The target is methylated-DNA--[protein]-cysteine S-methyltransferase from Campylobacterota, a repair enzyme that moves alkyl groups from damaged DNA onto one of its own cysteines.

Target sequence: MELYRDYFKSPVGLLEVVADEESILEIGLVKEVSPALTNELTALGMRWLESYFAGKPMALGLPLRPASTPFLEKVREAVMRIDFGECRSYKDIAKIVGSPKAYRAVAMAMKRNPYMIYVPCHRVVGLGGIGGYTPGVEIKKRLLEFEKCESINL

Starting binder sequence: DEEARTQLRVLKIHLRVLRRRVARARRRGASEEAIRREIRRQYSSPEFRVALKQVKKNPELRRAYLKLMQ

Here is the predicted structure of the unmutated complex.
């Protein structure tokens, strides 16, 4: 299986989009560009990232690798419904996926989110504060500030 | 226009991938029920639903989608 990569210079750092021939596999922060082949999927990832950082994210259904479990798919769907500039709590997501006490499992699912920004787990916060974020809490703050998210319960 | 072309490209990729997956399943002898289940899984994915929503909003995308389904 051949892998394709491309890179987006963003206000929050260097983003890498990784794809195979069928789906985007990962969007995440990296320290440096590596020489790589690109394809139509990495190009679509670049177009979406450009639209996001222009403040007007395109409603673009990028082909993703299916989540490994039905629970993870439900969490991904619930998170993807959070609009630009809006926030939800971990508890809200747990209620939406039909497991109101499963907020720790929801938080774990978000730690394992391979699609930084595109699956917007940075928009999910705790009732007592911003919560964790795998790329770093400072980056989460910067993304929420960029989106002008006023619903942060700090 | 450029956004419509991007939306169409995304839709074409989703359908191409689905067709390849169905063809592979048939070559492996999957039952028709297993194939229908795979199609339902693809259509229920959040990212595919986003792509389909754009079809409702744009007559050009709707025409292109109908051609692809032929």
């Amino acid at each position: 299986m051949e892998l394709y990569r491309d890179y987006f210079k963003s206000p929050v750092g260097l983003l890498e989009v990784v794809a195979d021939e069928e789906s985007i596999l990962e969007i995440g922060l990296v320290k440096e560009v590596s020489p790589a082949l690109t394809n139509e999927l990495t190009a679509l990832g670049m177009r979406w990232l450009e639209s996001y950082f222009a403040g007007k994210p395109m409603a673009l259904g990028l082909p993703l690798r299916p989540a490994s479990t039905p629970f993870l798919e439900k969490v991904r769907e619930a998170v993807m419904r959070i609009d630009f500039g809006e926030c939800r709590s971990y508890k809200d997501i747990a209620k939406i996926v039909g497991s109101p006490k499963a907020y720790r499992a929801v938080a774990m699912a978000m730690k394992r989110n391979p699609y930084m920004i595109y699956v917007p787990c940075h928009r999910v916060v705790g009732l007592g504060g911003i919560g964790g974020y795998t790329p770093g809490v400072e980056i989460k703050k910067r993304l929420l500030e960029f989106e002008k998210c006023e619903s942060i319960n700090l | 226009d450029e956004e419509a072309r991007t939306q169409l490209r995304v839709l074409k990729i989703h359908l191409r991938v689905l067709r390849r997956r169905v063809a592979r399943a048939r070559r492996r002898g999957a039952s028709e029920e297993a194939i229908r289940r795979e199609i339902r899984r693809q259509y229920s994915s959040p990212e595919f639903r986003v792509a389909l929503k754009q079809v409702k909003k744009n007559p050009e995308l709707r025409r292109a989608y109908l051609k692809l389904m032929q």

The binder is a 70-residue minibinder. Everything here, structures and verdicts on binding alike, is computed, with each verdict resting on a predicted interface score; nothing has been measured.

The site on the target combines helix residues (Glu40, Leu41, Ala43, Leu44, Arg47, Glu73, Arg76, Glu77, Met80, Arg81) with loop residues (Glu21, Glu22 and the stretch from Met58 to Leu64, plus Pro66). It is therefore partly greasy and partly charged, with several acidic residues. The binder meets it mainly with helices 1 and 3. In helix 1, Glu2 pairs with the target's Arg47, Val10 and Ile13 cover nonpolar surface, and Arg16, Arg21 and Arg24 form salt bridges with target Glu40 or Glu22. In helix 3, Pro46, Glu47, Arg49 and Val50 make most of the contacts. Each round below tests substitutions on the template, meaning the best design so far.

Q: Do Arg9 to Tyr and Val10 to Tyr, neighbors in helix 1, together strengthen the predicted binding of the binder to the target?

A: No, binding is predicted to get weaker, and the template stays as it is. Arg9 sits near the target's Arg47, a like charge; Tyr9 instead contacts Glu40, Leu44 and Arg47. Tyr10 keeps Val10's contacts with Leu44, Leu60 and Gly61. The binder shifts, however, and Thr6 loses its hydrogen bond to Arg47. Two bulky rings may force that shift, but the pair is not separated.

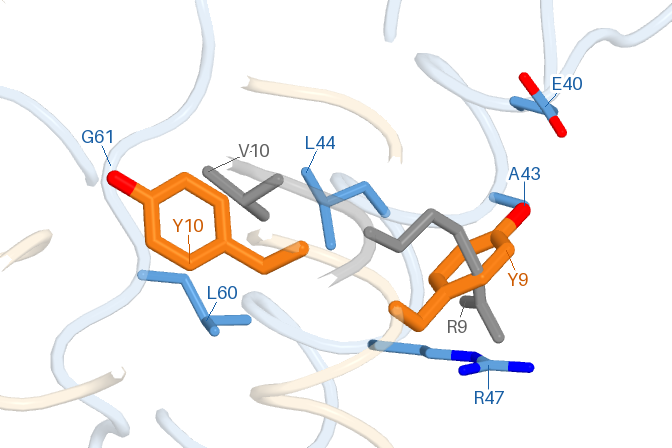
Close-up of Arg9 to Tyr and Val10 to Tyr, with the old side chains in gray, the new ones in orange and target residues Glu40, Leu44, Arg47, Leu60 and Gly61 among those in blue. These views use one predicted model apiece and draw its polar contacts as dashes; the discussion ignores those that don't recur across predictions.

Q: Should Arg9 to Ile plus Arg20 to Tyr, both in helix 1, be considered a predicted gain-of-binding variant?

A: No, it is predicted to lose binding, so neither substitution is kept. Ile9 removes the like charge near target Arg47 and touches Leu44. Arg20 has only slight contact with target Glu21 and Glu22, and Tyr20 has none that lasts. Elsewhere, Glu2 loses its salt bridge with Arg47, which may contribute to the loss. The round cannot say which substitution matters more.

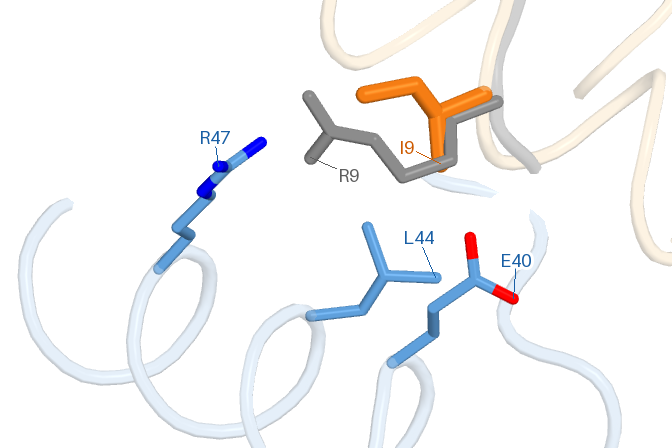
Close-up of Arg9 to Ile, with target residues Glu40, Leu44 and Arg47.

Q: Is this binder predicted to be a worse binder than the template after Gln7 to Glu and Arg21 to Glu, both in helix 1?

A: Yes, it is predicted to bind far worse, and the template is unchanged. In the template, Gln7 hydrogen-bonds to the backbone of the target's Ala59, and Arg21 forms a salt bridge with Glu22. The model finds no reliable placement for the variant, so its new contacts cannot be read. Glu21 would put a negative charge where a positive one had paired with Glu22, a likely source of trouble.

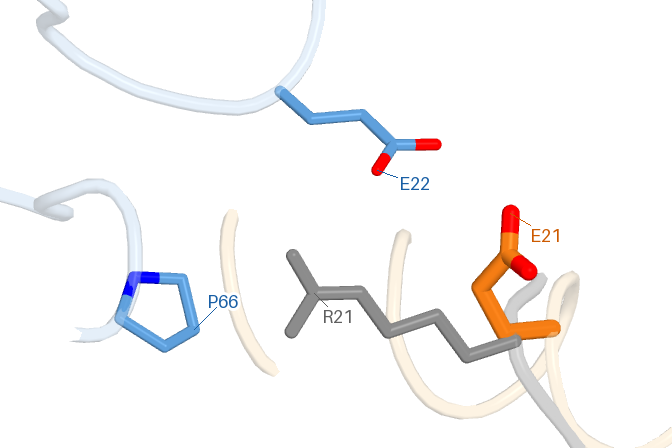
Close-up of Arg21 to Glu, with the variant laid onto the earlier design's pose and target residues Glu22 and Pro66 drawn.

Q: Does His14 to Ala, in helix 1, strengthen predicted binding?

A: No, binding is predicted to get weaker, and His14 stays. It hydrogen-bonds to the backbone of the target's Gly61 and rests against Pro63; Ala14 has no lasting contact. As the only substitution in the round, it carries the loss itself. The likely reason is that alanine's small nonpolar side chain can neither form that hydrogen bond nor fill the same space.

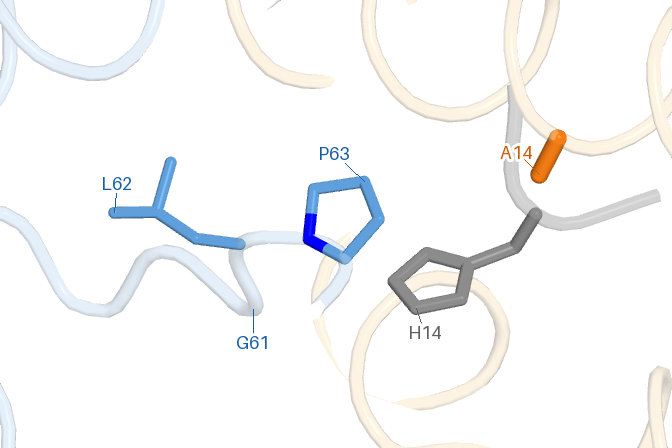
Close-up of His14 to Ala, with target residues Gly61, Leu62 and Pro63.

Q: Should Arg41 to Gly, in helix 2, be considered a predicted gain-of-binding variant?

A: No, the predicted effect is neutral, and the template keeps Arg41. This arginine touches the target's Pro66, and Gly41 gives that contact up. The small change in the prediction suggests that this lone contact with a nonpolar residue, which offers the arginine no opposite charge, contributes little.

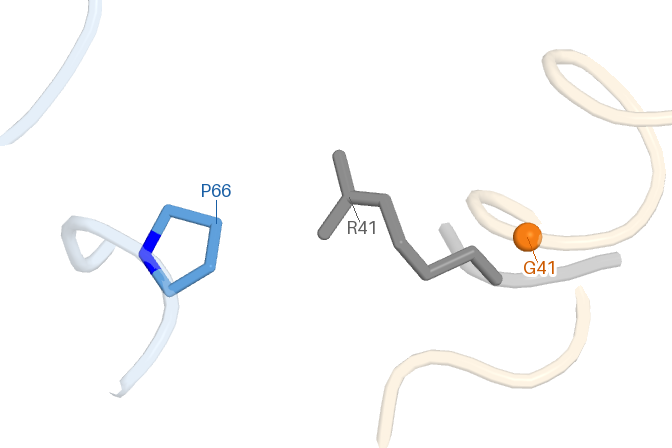
Close-up of Arg41 to Gly, with target residue Pro66.

Q: Is the binder predicted to be worse than the template after Glu47 to Gly, in helix 3?

A: No, it is predicted to bind better, and Gly47 enters the template. Glu47 lies against the target's Gly61, Leu62 and Leu64, while Gly47 only grazes Gly61 and Leu62. Contact is lost, yet the prediction improves. A plausible reading is that a charged side chain suits this nonpolar patch poorly. Arg20 also gains a salt bridge with target Glu21.

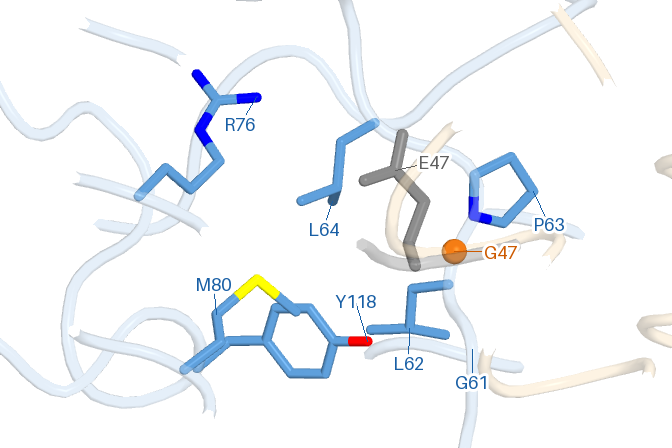
Close-up of Glu47 to Gly, with target residues including Gly61, Leu62, Pro63, Leu64 and Met80.

Q: Do Val10 to Leu and Arg16 to Asn, both in helix 1, together strengthen predicted binding?

A: No, binding is predicted to weaken, and both substitutions are dropped. Leu10 keeps contact with the target's Leu60 and Gly61 but loses Leu44. Asn16 loses Arg16's salt bridge with target Glu40, as expected of a side chain without charge. That missing charge pair may explain part of the loss, though the change at position 10 is not tested alone.

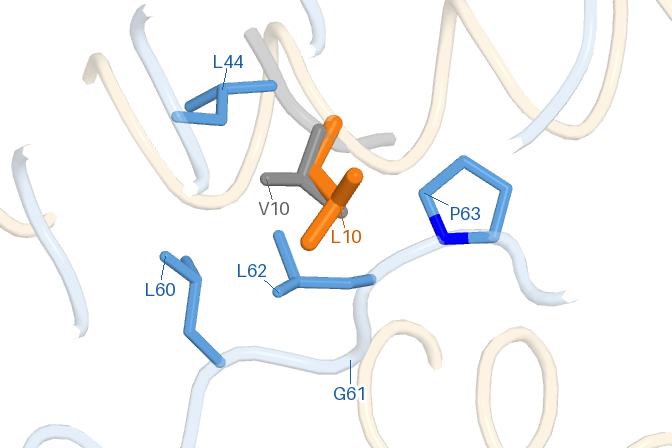
Close-up of Val10 to Leu, with target residues Leu44, Leu60, Gly61, Leu62 and Pro63.

Q: Should Gln7 to Glu in helix 1 plus Gly47 to Pro in helix 3 be considered a predicted gain-of-binding variant?

A: No, the predicted effect is neutral, and the template keeps Gln7 and Gly47. Glu7 loses the hydrogen bond to the backbone of target Ala59 and only grazes Leu60. Pro47 rests against Gly61. The two effects may offset each other, or both may be small. Glu7 is at least tolerated here, which makes Arg21 to Glu the likelier culprit in the earlier failure, although the templates differ.

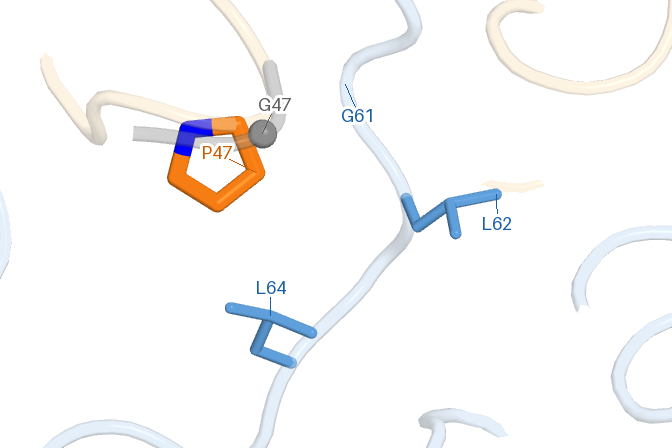
Close-up of Gly47 to Pro, with target residues Gly61, Leu62 and Leu64.

Q: Is the binder predicted to be worse than the template after Val10 to His and Ile13 to Arg, both in helix 1?

A: Yes, it is predicted to bind far worse, and the template stands. Val10 covers the target's Leu44, Leu60 and Gly61, while Ile13 covers Glu40 and Leu41. With both replaced, no placement can be trusted, so no new contacts can be described. Swapping two nonpolar side chains for a polar one and a charged one probably suits this largely greasy surface badly, but the blame cannot be divided.

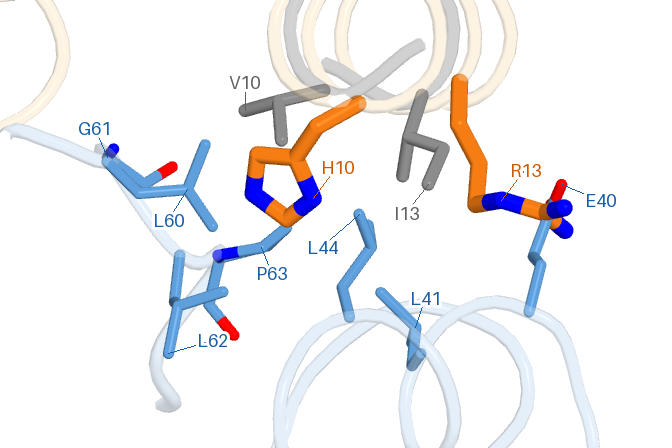
Close-up of Val10 to His and Ile13 to Arg, with the variant laid onto the earlier design's pose and target residues including Glu40, Leu41, Leu44 and Leu60 drawn.

Q: Do Val17 to His in helix 1 and Gly47 to Val in helix 3 together strengthen predicted binding?

A: No, binding is predicted to get weaker, and neither is kept. His17 keeps Val17's contact with the target's Glu22 and adds a hydrogen bond to that residue's backbone, and Val47 rests against Gly61. Both sites look better occupied, yet Arg16, Arg20 and Arg21 lose their salt bridges with Glu40, Glu21 and Glu22. Losing those charge pairs is the likeliest reason.

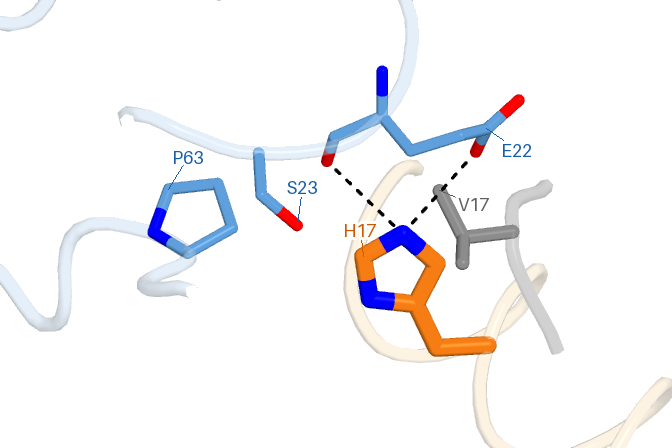
Close-up of Val17 to His, with target residues Glu22, Ser23 and Pro63.

Q: Should Arg24 to His in helix 1 plus Val50 to Ile in helix 3 be considered a predicted gain-of-binding variant?

A: Yes, it is predicted to gain binding, and both substitutions join the template. Arg24 forms a salt bridge with the target's Glu22; His24 has no lasting contact. Ile50 keeps Val50's contacts with Leu60 and Gly61. Arg20 also loses its link to Glu21. These contacts do not explain the gain, and the two substitutions are not separated.

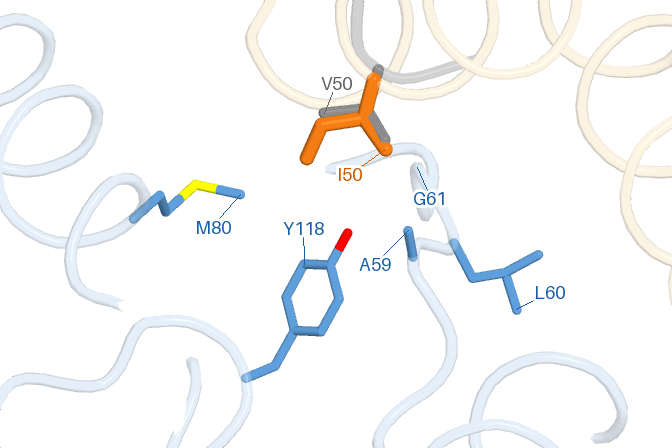
Close-up of Val50 to Ile, with target residues Ala59, Leu60, Gly61, Met80 and Tyr118.

Q: Is the binder predicted to be worse than the template after Ile13 to Ala in helix 1 and Pro46 to Met in helix 3?

A: No, it is predicted to bind better, and both enter the template. Ile13 contacts the target's Glu40 and Leu41, while Ala13 only brushes Leu41, Leu44 and Pro63. Pro46 touches Met80; Met46 reaches Arg76, Glu77 and Met80. Methionine's longer nonpolar side chain plausibly helps by covering more surface, but credit belongs to the pair.

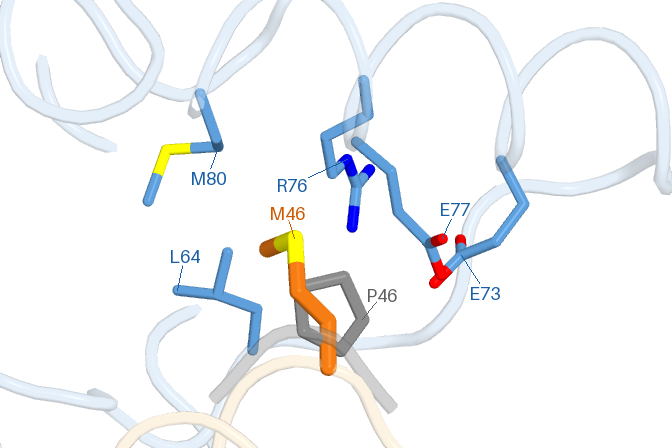
Close-up of Pro46 to Met, with target residues Leu64, Glu73, Arg76, Glu77 and Met80.

Q: Does Ser45 to Thr, in the loop before helix 3, strengthen predicted binding?

A: No, binding is predicted to stay about the same, and Ser45 remains. Neither side chain has a lasting contact with the target. Threonine is also small and polar, so a minimal effect is unsurprising.

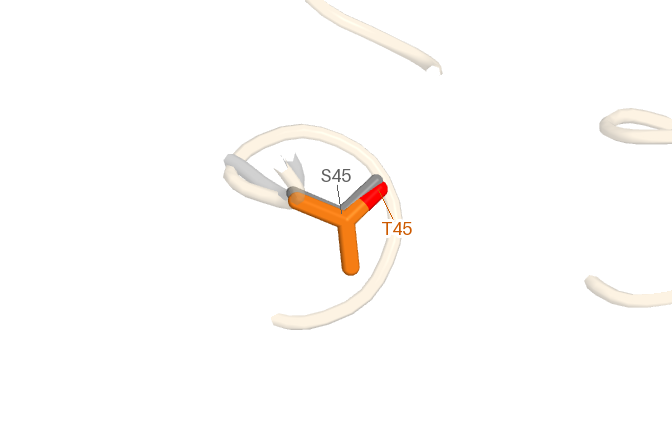
Close-up of Ser45 to Thr, where no target residue is close enough to be drawn.

Q: Should Val17 to Ile, in helix 1, be considered a predicted gain-of-binding variant?

A: No, the predicted effect is neutral, and Val17 stays. Val17 rests against the target's Glu22; Ile17 keeps that and adds Pro63. The two side chains are both nonpolar and close in size, so the extra contact apparently adds little.

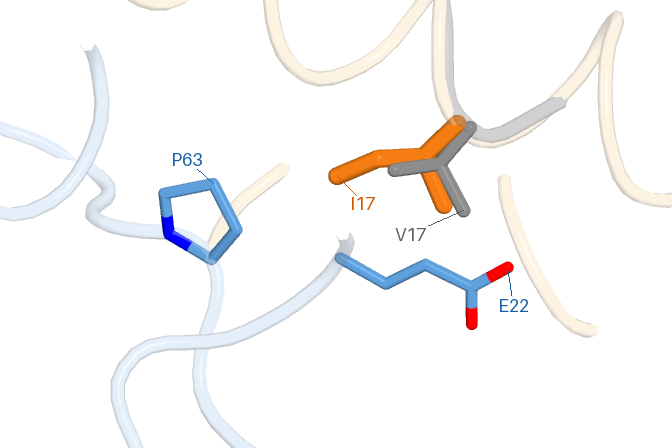
Close-up of Val17 to Ile, with target residues Glu22 and Pro63.

Q: Is the binder predicted to be worse than the template after Ala13 to Ile and Arg21 to Asn, both in helix 1?

A: Yes, it is predicted to bind worse, so Ala13 and Arg21 stay. Ile13 regains firm contact with the target's Glu40 and Leu41, but uncharged Asn21 loses the salt bridge with Glu22, a probable part of the cost. Arg9 also loses its salt bridge with Glu40, while Arg16 gains one there. Whether Ile13 itself hurts remains open.

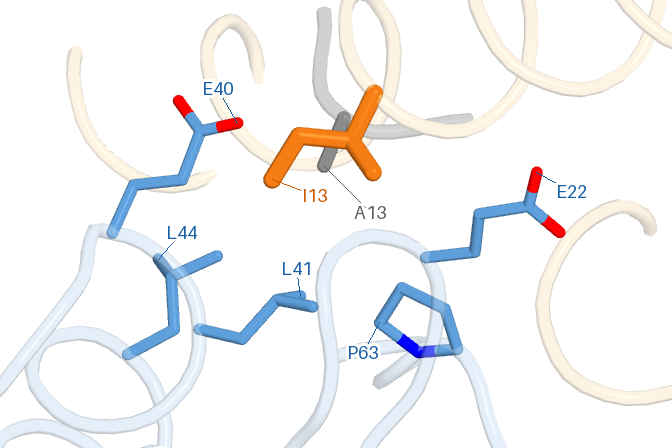
Close-up of Ala13 to Ile, with target residues Glu22, Glu40, Leu41, Leu44 and Pro63.

Q: Do Arg20 to His in helix 1 and Met46 to Lys in helix 3 together strengthen predicted binding?

A: No, binding is predicted to get weaker, and the template keeps Arg20 and Met46. His20 only grazes the target's Glu22, where Arg20 makes a salt bridge. Lys46 keeps Met80 but loses Arg76 and Glu77, and its positive charge lies near Arg81. Repulsion there may add to the lost charge pair, though the round does not weigh one against the other.

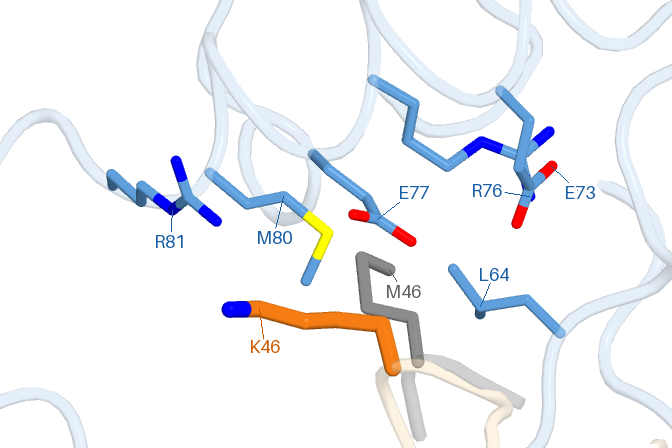
Close-up of Met46 to Lys, with target residues Leu64, Glu73, Arg76, Glu77, Met80 and Arg81.

Q: Should Arg20 to Pro in helix 1 plus Ile50 to Thr in helix 3 be considered a predicted gain-of-binding variant?

A: No, it is predicted to lose binding, and the template is retained. Pro20 gives up the salt bridge with the target's Glu22, while Thr50 still rests against Gly61, as Ile50 does. Proline also fits poorly within a helix, so position 20 is the likelier source of the loss, but this is not isolated.

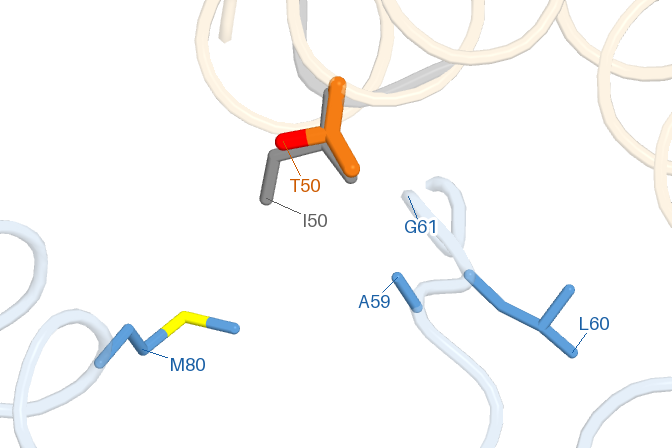
Close-up of Ile50 to Thr, with target residues Ala59, Leu60, Gly61 and Met80.

The best design overall is therefore the template carrying Ala13, His24, Met46, Gly47 and Ile50, predicted to bind far better than the starting binder.

Final binder sequence: DEEARTQLRVLKAHLRVLRRRVAHARRRGASEEAIRREIRRQYSSMGFRIALKQVKKNPELRRAYLKLMQ

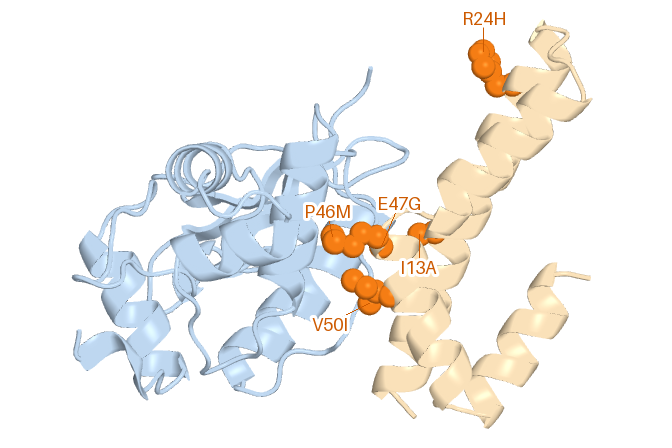
The whole final complex, with the target in pale blue, the binder in pale orange and the side chains that differ from the start shown as orange spheres.

What does this target want from a binder? The predictions favor a helix 1 that sets positive side chains against the target's acidic residues. Arg20 and Arg21 pair with Glu22, and every round that replaces either one is predicted to lose binding, always alongside another substitution. Arg9 pairs with Glu40 in the final model, and its two tested replacements also fall in losing pairs. Not every arginine is needed: Arg41 appears dispensable, and His24 is accepted within a winning pair.

His14 has the clearest support, since removing its side chain alone weakens predicted binding. Position 10 favors valine over the tyrosine, leucine and histidine tried, though never in isolation. Position 13 accepts a small alanine, while arginine there belongs to a failed pair. Position 17 takes valine or isoleucine equally well.

In helix 3, position 46 favors a long nonpolar side chain such as methionine over lysine, again judged only in pairs. Position 47 favors glycine over glutamate, a result that stands alone; proline and valine bring no gain in their pairs. Isoleucine suits position 50, with the same caution about pairing. What to avoid, on these predictions, is negative charge facing Glu22, extra positive charge near Arg81, and charged side chains against the nonpolar stretch around Leu62. More contact does not by itself mean better predicted binding.